The target is a DUF3846 domain-containing protein from Actinomycetes.

Target sequence: MGVQAVKIDTEGVATVVDLGENTLKGFYEHIGCQWVDVVRLDPAKGFDMWIDDEGAVLAEPVLNVVATGIARQHGFDWQPYFGTVVFAASNDEGDTIDLPEEDRERLLAISKRWQEAPAR

Starting nanobody (VHH), numbered sequentially rather than by an antibody scheme: QVQLVESGGGLVQAGGSLRLSCAASGSISGINDAGWYRQAPGKQRELVATILSDGDTNYADSVKGRFTISRDNAKNTVYLQMNSLKPEDTAVYYCRHQQLERLEVVSYWGQGTQVTVSS

Predicted starting complex, target first:
Amino acid sequence: MGVQAVKIDTEGVATVVDLGENTLKGFYEHIGCQWVDVVRLDPAKGFDMWIDDEGAVLAEPVLNVVATGIARQHGFDWQPYFGTVVFAASNDEGDTIDLPEEDRERLLAISKRWQEAPAR
Amino acid sequence: QVQLVESGGGLVQAGGSLRLSCAASGSISGINDAGWYRQAPGKQRELVATILSDGDTNYADSVKGRFTISRDNAKNTVYLQMNSLKPEDTAVYYCRHQQLERLEVVSYWGQGTQVTVSS
Repeated sequence: MGVQAVKIDTEGVATVVDLGENTLKGFYEHIGCQWVDVVRLDPAKGFDMWIDDEGAVLAEPVLNVVATGIARQHGFDWQPYFGTVVFAASNDEGDTIDLPEEDRERLLAISKRWQEAPAR
Repeated sequence: QVQLVESGGGLVQAGGSLRLSCAASGSISGINDAGWYRQAPGKQRELVATILSDGDTNYADSVKGRFTISRDNAKNTVYLQMNSLKPEDTAVYYCRHQQLERLEVVSYWGQGTQVTVSS
């Protein structure tokens, strides 16, 4: 049984995903990239955002408005984020573990509100 | 700390072949993914090929079928076999390694090796 996380694509759609037992490979697959990076949004809680390491430098970078907004809420307000991202939890040893239900529900709700926005 | 040393570049006629090597030295831990980039004069650096620690590979469309990336883990070396070279393959080729351990992502780059393909 794999590790549960939440993917948010560049259209703002959040999906609960299973990273599998090899979580790094799960990140590559769900993000759709060759190189990953991790943004430690809340290190004390172990709440992380995994991204395409080269998302901003691709020939056709696609801004991820929802992910960028979530990062800003956690104090990461100096850069935009591009491409599909995956939110995941980690333990004190740096292992990726199941994203708590509360966090999964919050991310899904953020996506739903974004999808229902009038200017969409 | 990891140091990367590239070799195997040079001048070759169109249709020829070259094999690039990227030898990594130093302490290697965690997952060690590798790849090759190239940058031609006046152009942005572009990804050419990648190879993950488990052997999975990926290629830019412009080199598929002509280039092959491989690795020799015993030597900590990554290779790029370049066949059927074209003048548009002329560039400085850079090796990249990425290590991930305990949520720490570190990338290392080589200094580059020139590949020149004459018509």

All the structures and binding effects described here are computed, and none has been measured.

## Variant 1: Ser107Asn

Ser107Asn, in the binder's CDR3, ranks higher than the starting design. Serine has no consistent contact with the target, while asparagine just reaches the target's Asp53. The longer polar side chain may suit this acidic edge of the site, though such a marginal contact is a thin explanation. This variant becomes the working design.

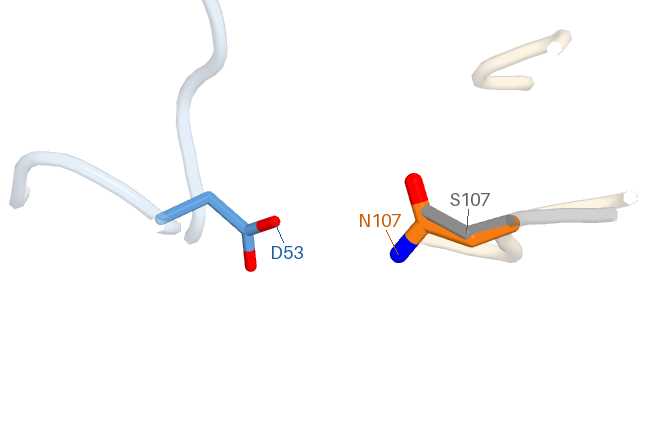
Ser107Asn beside target Asp53, with the old side chain in gray, the new one in orange and the target in blue. In every panel, a dashed line is a polar contact in that particular model; only those that persist from model to model count as bonds in the text.

## Variant 2: Leu100Phe

Predicted affinity falls with Leu100Phe in CDR3. Leucine rests against the target's Leu24 and Trp50, whereas phenylalanine keeps Leu24 but trades Trp50 for Val36. The binder's Leu103 also picks up target Ser90. The surroundings are hydrophobic, but a rigid ring may be too bulky to settle into them, and the substitution is dropped.

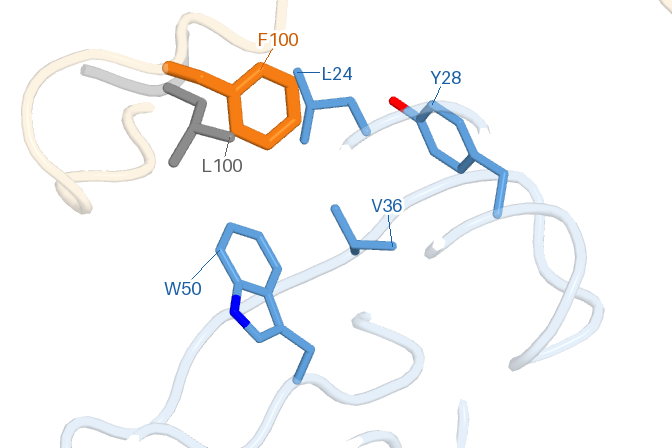
Leu100Phe among target Leu24, Tyr28, Val36 and Trp50.

## Variant 3: Ile31Val

The CDR1 substitution Ile31Val ranks worse than the working design. Both side chains lie against the target's Leu24, so no change of partner explains the result. Valine is one carbon smaller and may simply cover less of that leucine. Ile31 stays.

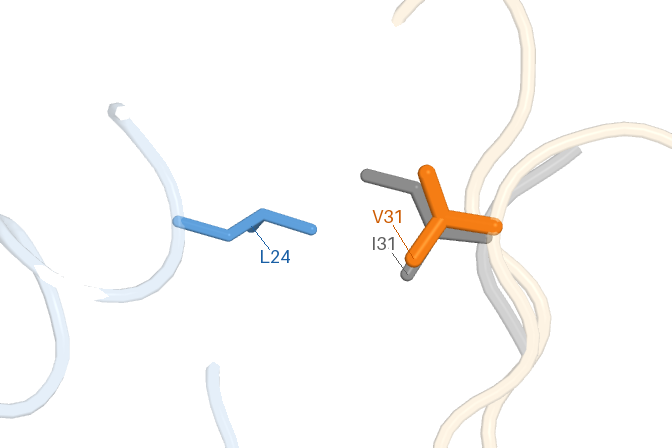
Ile31Val next to target Leu24.

## Variant 4: Arg102Gly

Arg102Gly, in CDR3, is strongly disfavored by the calculation. Arginine lies along the target's Glu93, forms a salt bridge with it, and hydrogen-bonds to the backbone of Asp92 and Glu93. With glycine, the binder cannot be placed reliably on the target. Removing the side chain probably releases an anchor on this acidic loop, and may loosen CDR3 too. Arg102 is kept.

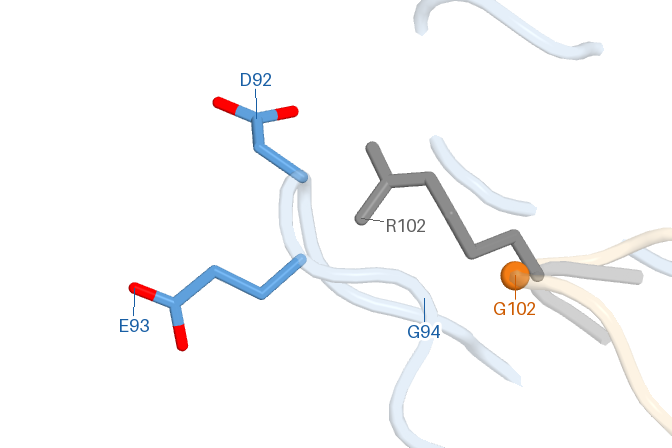
Arg102Gly with target Asp92, Glu93 and Gly94.

## Variant 5: Asp56Gly

With Asp56Gly in CDR2, the design ranks far lower. Asp56 is one of two binder aspartates, along with Asp54, that form salt bridges to the target's Lys25. The glycine variant yields no dependable model of the complex. Loss of the charge pair is a likely cause, although added backbone flexibility could contribute. The working design is unchanged.

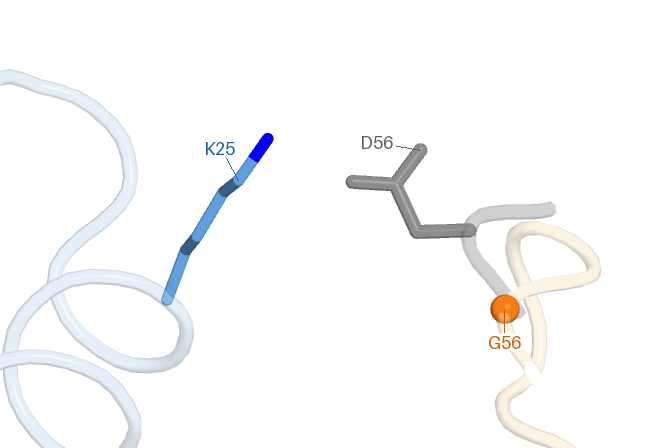
Asp56Gly near target Lys25.

## Variant 6: Asp56Tyr

At the same position, Asp56Tyr ranks far worse than the working design. Tyrosine offers bulk and a hydroxyl but no negative charge for the target's Lys25, and the binding mode becomes uncertain. Since both a tiny and a large neutral residue fare badly, the carboxylate itself seems to matter. Asp56 remains.

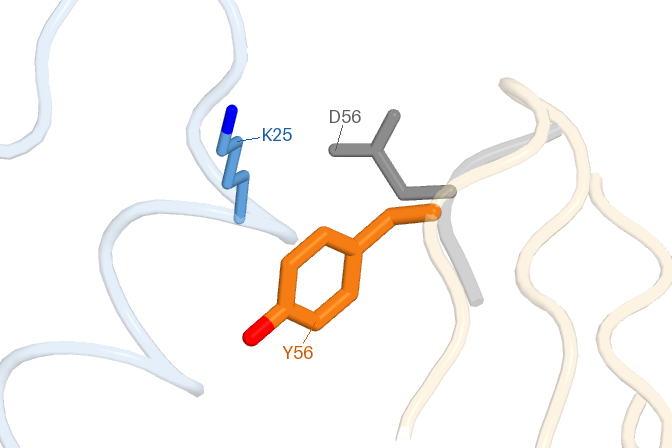
Asp56Tyr shown with target Lys25.

## Variant 7: Asp33Ile

Asp33Ile in CDR1 makes predicted affinity fall sharply. Aspartate hydrogen-bonds to the target's Tyr28, while isoleucine makes only nonpolar contact with Tyr28 and Trp35. Elsewhere, binder Gln98 and the backbone of Leu103 gain hydrogen bonds to target Tyr28 and Arg40, respectively, but binder Asn58 loses its bond to target Gln34 and Leu103 leaves target Trp50. Position 33 may need a polar group despite its aromatic neighbors. Isoleucine is not adopted.

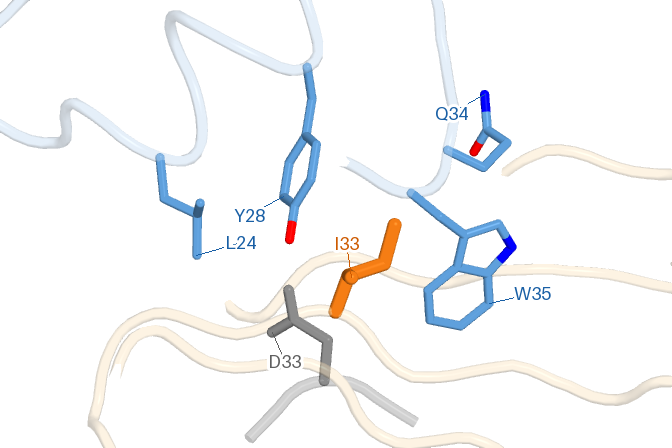
Asp33Ile among target Leu24, Tyr28, Gln34 and Trp35.

## Variant 8: Arg96Tyr

The CDR3 variant Arg96Tyr ranks much lower. Arginine does two jobs here, leaning on the target's Trp35 and forming salt bridges with its Asp53 and Glu54. Tyrosine could in principle meet the tryptophan, but it cannot complement the two acids, which may be why no reliable complex emerges. Arg96 is retained.

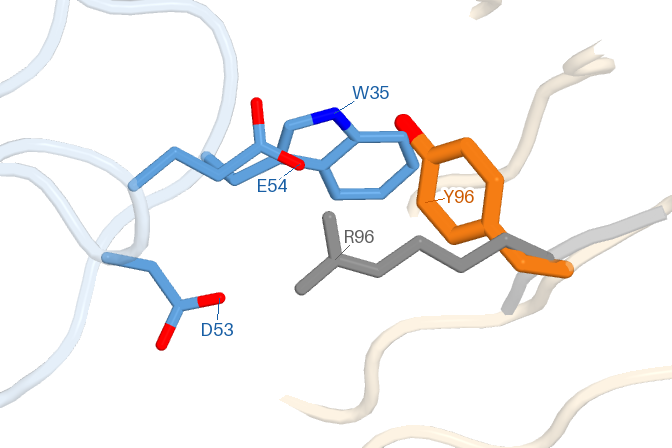
Arg96Tyr overlaid on the earlier design's pose, with target Trp35, Asp53 and Glu54.

## Variant 9: Gln98Leu

The calculation heavily disfavors Gln98Leu, also in CDR3. Glutamine sits against the target's Trp35 and hydrogen-bonds to the backbone of Val36, in a strand. Leucine is similar in size but has no polar side-chain atoms, so it would presumably leave that backbone group without a partner. The variant's placement is too uncertain to read new contacts from, and Gln98 stays.

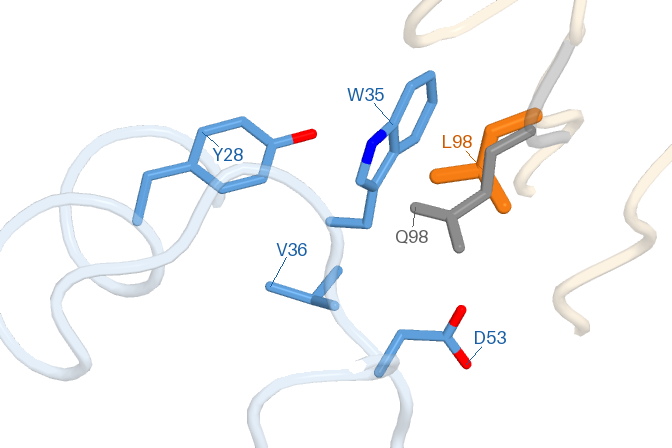
Gln98Leu overlaid on the earlier design's pose, with target Tyr28, Trp35, Val36 and Asp53.

## Variant 10: Asn107Ala

Asn107Ala in CDR3 ranks far below the working design. The light touch on target Asp53 disappears, and binder Arg96 loses its salt bridge to target Glu54, although binder Val105 gains contact with target Asp37. The effect is large for so peripheral a residue, suggesting that asparagine helps indirectly by supporting the nearby charge pairs. Asn107 is kept.

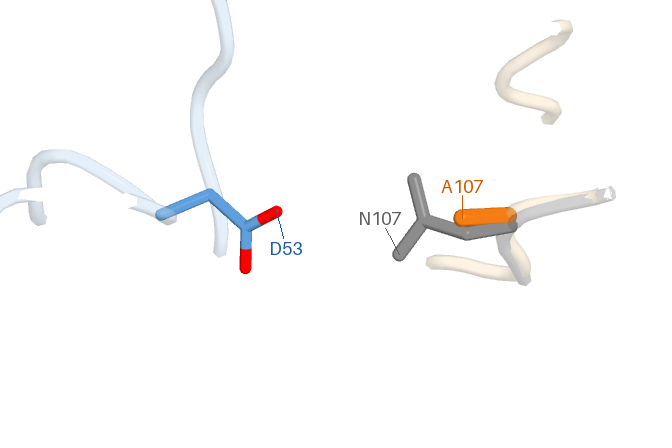
Asn107Ala beside target Asp53.

## Variant 11: Leu100Thr

Predicted affinity rises with Leu100Thr in CDR3. Threonine keeps leucine's contact with the target's Leu24 and gives up Trp50. New contacts appear elsewhere, as binder Leu47, Gln98 and Arg102 meet target Trp35, Val36 and Gly94, respectively. Together with the phenylalanine result, this suggests that a compact residue at position 100 lets the rest of the interface seat more closely. The working design now carries Leu100Thr/Ser107Asn.

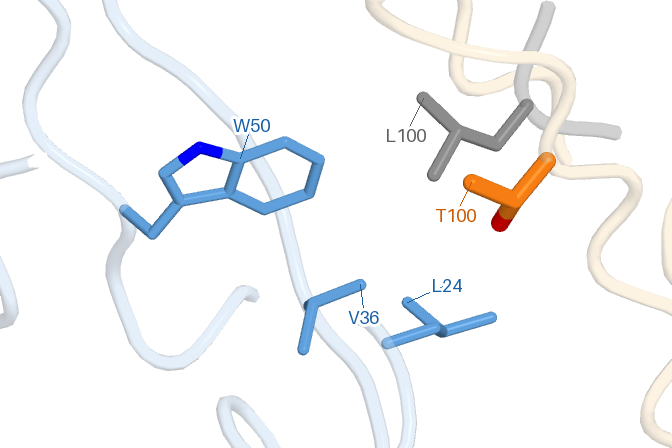
Leu100Thr with target Leu24, Val36 and Trp50.

## Variant 12: Arg96Lys

Arg96Lys in CDR3 ranks lower. Like arginine, lysine touches the target's Trp35 and pairs with Asp53 and Glu54, so its direct contacts do not explain the difference. Binder Asn107 gains a hydrogen bond to target Asp53, but binder Asp33 and Leu47 lose their packing against target Tyr28 and Trp35, respectively. Lysine costs less than tyrosine did, which suggests that charge does much of the work and arginine's flat guanidinium group adds a better fit. Arginine stays.

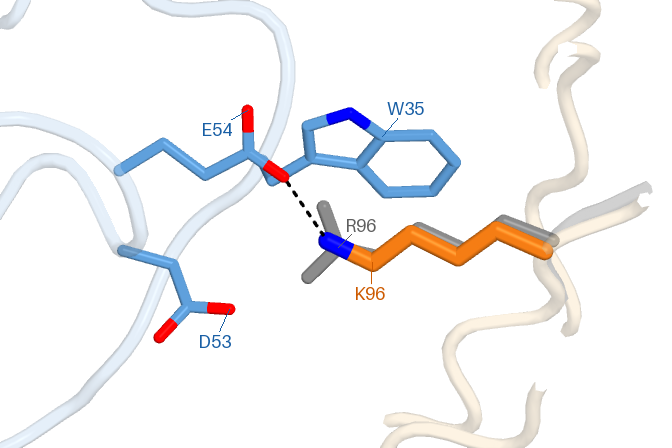
Arg96Lys facing target Trp35, Asp53 and Glu54.

## Variant 13: Thr50Asp

In CDR2, Thr50Asp is disfavored by the calculation. Threonine contacts the target's Trp35, and aspartate keeps that contact while adding a hydrogen bond to it and reaching Gln34. CDR1 rearranges, however: binder Asn32 replaces Ile31 against target Leu24, and binder Asp33 abandons target Tyr28 for Trp35. The cost of partly burying a charge, or the disturbance to CDR1, may outweigh the added bond. Thr50 is retained.

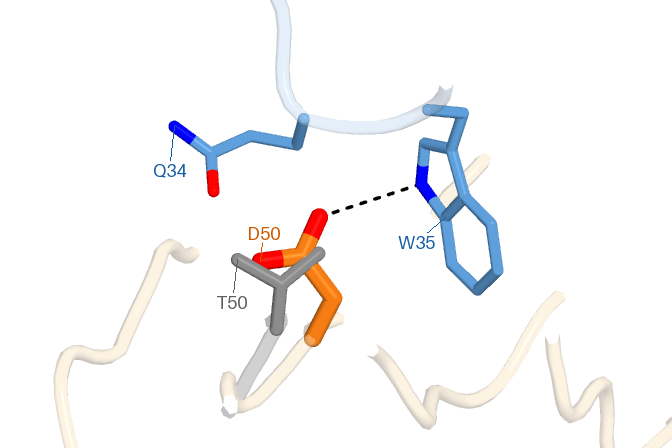
Thr50Asp next to target Gln34 and Trp35.

## Variant 14: Arg102Trp

Arg102Trp in CDR3 brings a steep fall in predicted affinity. In the current working design, arginine hydrogen-bonds to the backbone of target Glu93, lies against Glu93 and Gly94, and makes its salt bridge with Asp95. Tryptophan gives no trustworthy binding geometry. Read alongside the glycine variant, this implies that bulk cannot replace a positive, hydrogen-bonding side chain at this loop. Arg102 remains.

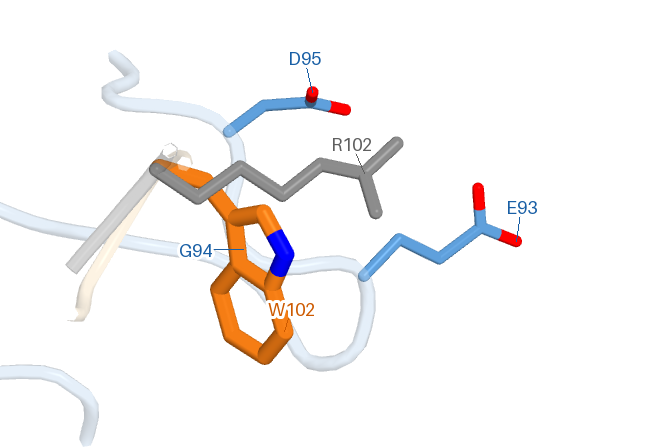
Arg102Trp with target Glu93, Gly94 and Asp95.

## Variant 15: Asp33Gln

The CDR1 substitution Asp33Gln ranks better. Aspartate touches and hydrogen-bonds to the target's Tyr28, whereas glutamine bonds to the backbone of Gln34 and rests against Trp35. Binder Leu52 also gains contact with target Lys25, and binder Thr100 with target Trp50. Isoleucine reached Trp35 too, so glutamine's advantage plausibly comes from combining that reach with a hydrogen bond. The working design becomes Asp33Gln/Leu100Thr/Ser107Asn.

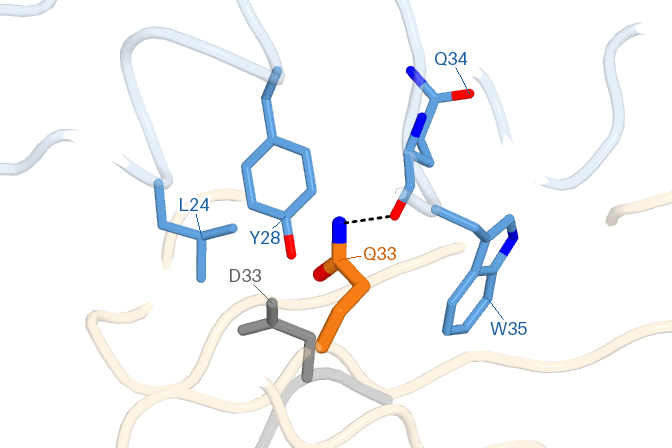
Asp33Gln among target Leu24, Tyr28, Gln34 and Trp35.

## Variant 16: Leu103Phe

With Leu103Phe in CDR3, the design ranks worse. Leucine fits against the target's Arg40, Ser90 and Gly94, and phenylalanine exchanges Ser90 for Asp92. Binder Gln33 and Val105 gain contacts, but Thr100 loses target Leu24, and Arg102 loses both its bond to the target's Glu93 backbone and its contact with Gly94. The larger ring seems to displace its CDR3 neighbors, and it is not carried forward.

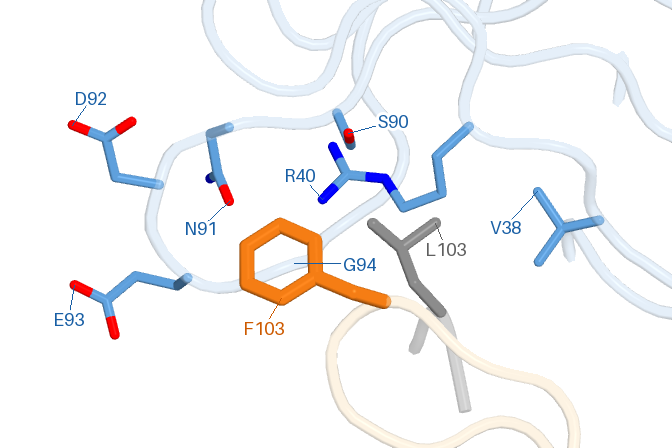
Leu103Phe with target Val38, Arg40 and the stretch from Ser90 to Gly94.

## Variant 17: Val105Met

Val105Met, further along CDR3, ranks far lower. Valine only grazes the target's Val36, Asp37, Val38 and Trp50, while methionine makes fuller contact with Asp37 and Trp50. Meanwhile, binder Tyr37 and Gln98 lose packing against target Glu54 and Val36, respectively, and binder Asn32 replaces Ile31 at target Leu24. The longer side chain may win local contact by shifting the rest of the binder. Val105 stays.

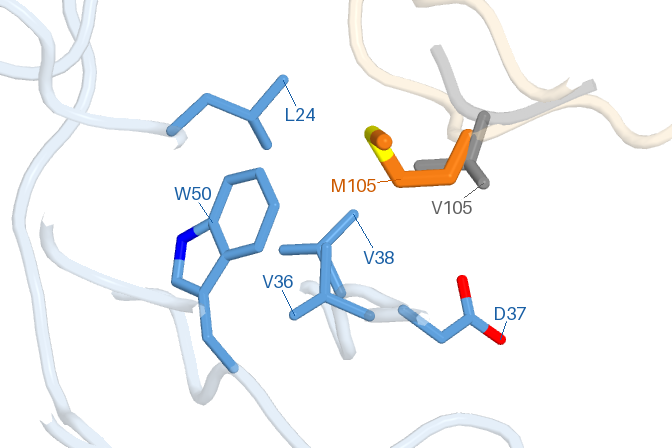
Val105Met near target Leu24, Val36, Asp37, Val38 and Trp50.

## Variant 18: Leu103Thr

Predicted affinity falls for Leu103Thr in CDR3. Threonine keeps leucine's contacts with the target's Arg40 and Gly94 and adds a hydrogen bond to Arg40, but it no longer reaches Ser90. The bond apparently does not repay the lost nonpolar surface. With phenylalanine also disfavored, a medium-sized aliphatic residue looks like the best fit, and Leu103 is kept.

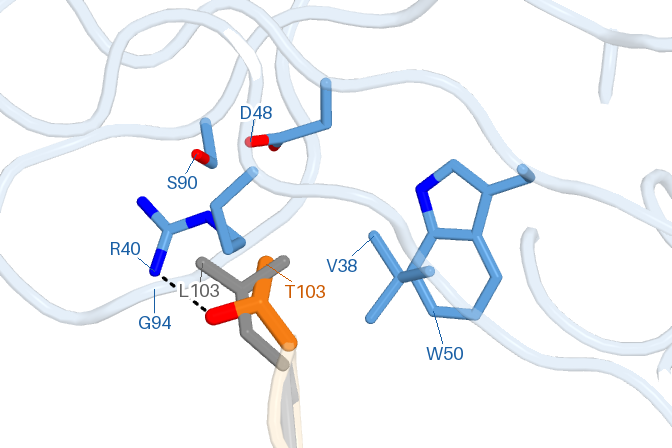
Leu103Thr among target Val38, Arg40, Asp48, Trp50, Ser90 and Gly94.

## Variant 19: Asp54Gln

Asp54Gln in CDR2 is strongly disfavored by the calculation. The salt bridge to the target's Lys25 gives way to a glancing contact with Asn22, and binder Ile31 comes off target Leu24. Gains elsewhere, including a hydrogen bond from binder Gln98 to target Tyr28, do not compensate. As at position 56, the negative charge appears to be what counts, and Asp54 stays.

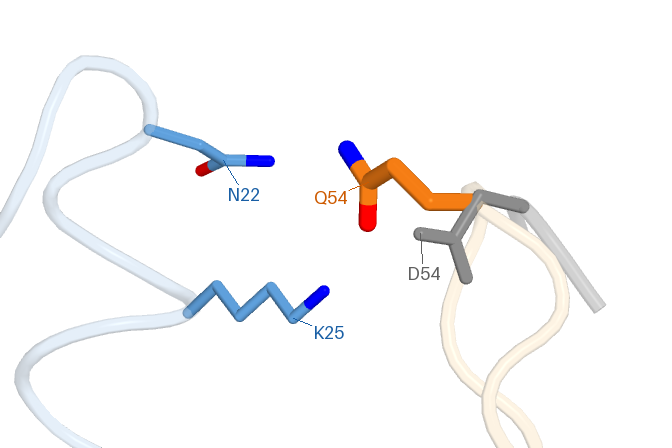
Asp54Gln with target Asn22 and Lys25.

## What the predictions favor

The best design overall is Asp33Gln/Leu100Thr/Ser107Asn, which ranks far higher than the start and has a confidently predicted interface.

Final sequence: QVQLVESGGGLVQAGGSLRLSCAASGSISGINQAGWYRQAPGKQRELVATILSDGDTNYADSVKGRFTISRDNAKNTVYLQMNSLKPEDTAVYYCRHQQTERLEVVNYWGQGTQVTVSS

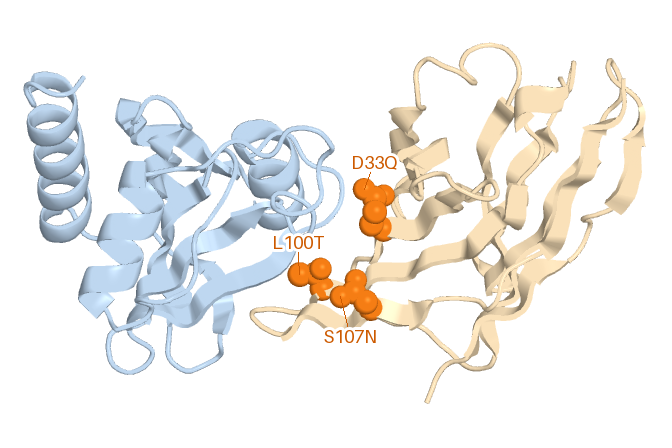
The final complex, with the target in pale blue, the binder in pale orange and the side chains that differ from the start as orange spheres.

Against this target, the predictions favor matching charges at three places. Binder Asp54 and Asp56 pair with target Lys25, binder Arg96 with target Asp53 and Glu54, and binder Arg102 with the acidic target segment around Glu93 and Asp95. Every neutral replacement tried at these positions ranks far lower, and even lysine falls short at 96.

The target's Gln34 and Trp35 form a hub, surrounded by binder Thr50, Asn58 and the framework residues Tyr37 and Leu47. Here the calculation prefers glutamine at binder positions 33 and 98, where it can both lie against the tryptophan and hydrogen-bond to the target backbone. Elsewhere on the binder, it favors isoleucine at 31, compact residues at 100 and 105, leucine at 103 and asparagine at 107.

The predictions argue against removing those charges, putting purely nonpolar side chains at 33 or 98, introducing aspartate at 50, trimming 31, 103 or 107, and adding bulk at 100, 103 or 105. An extra local contact is not enough to raise predicted affinity, so each substitution is best judged by what it does to the whole interface.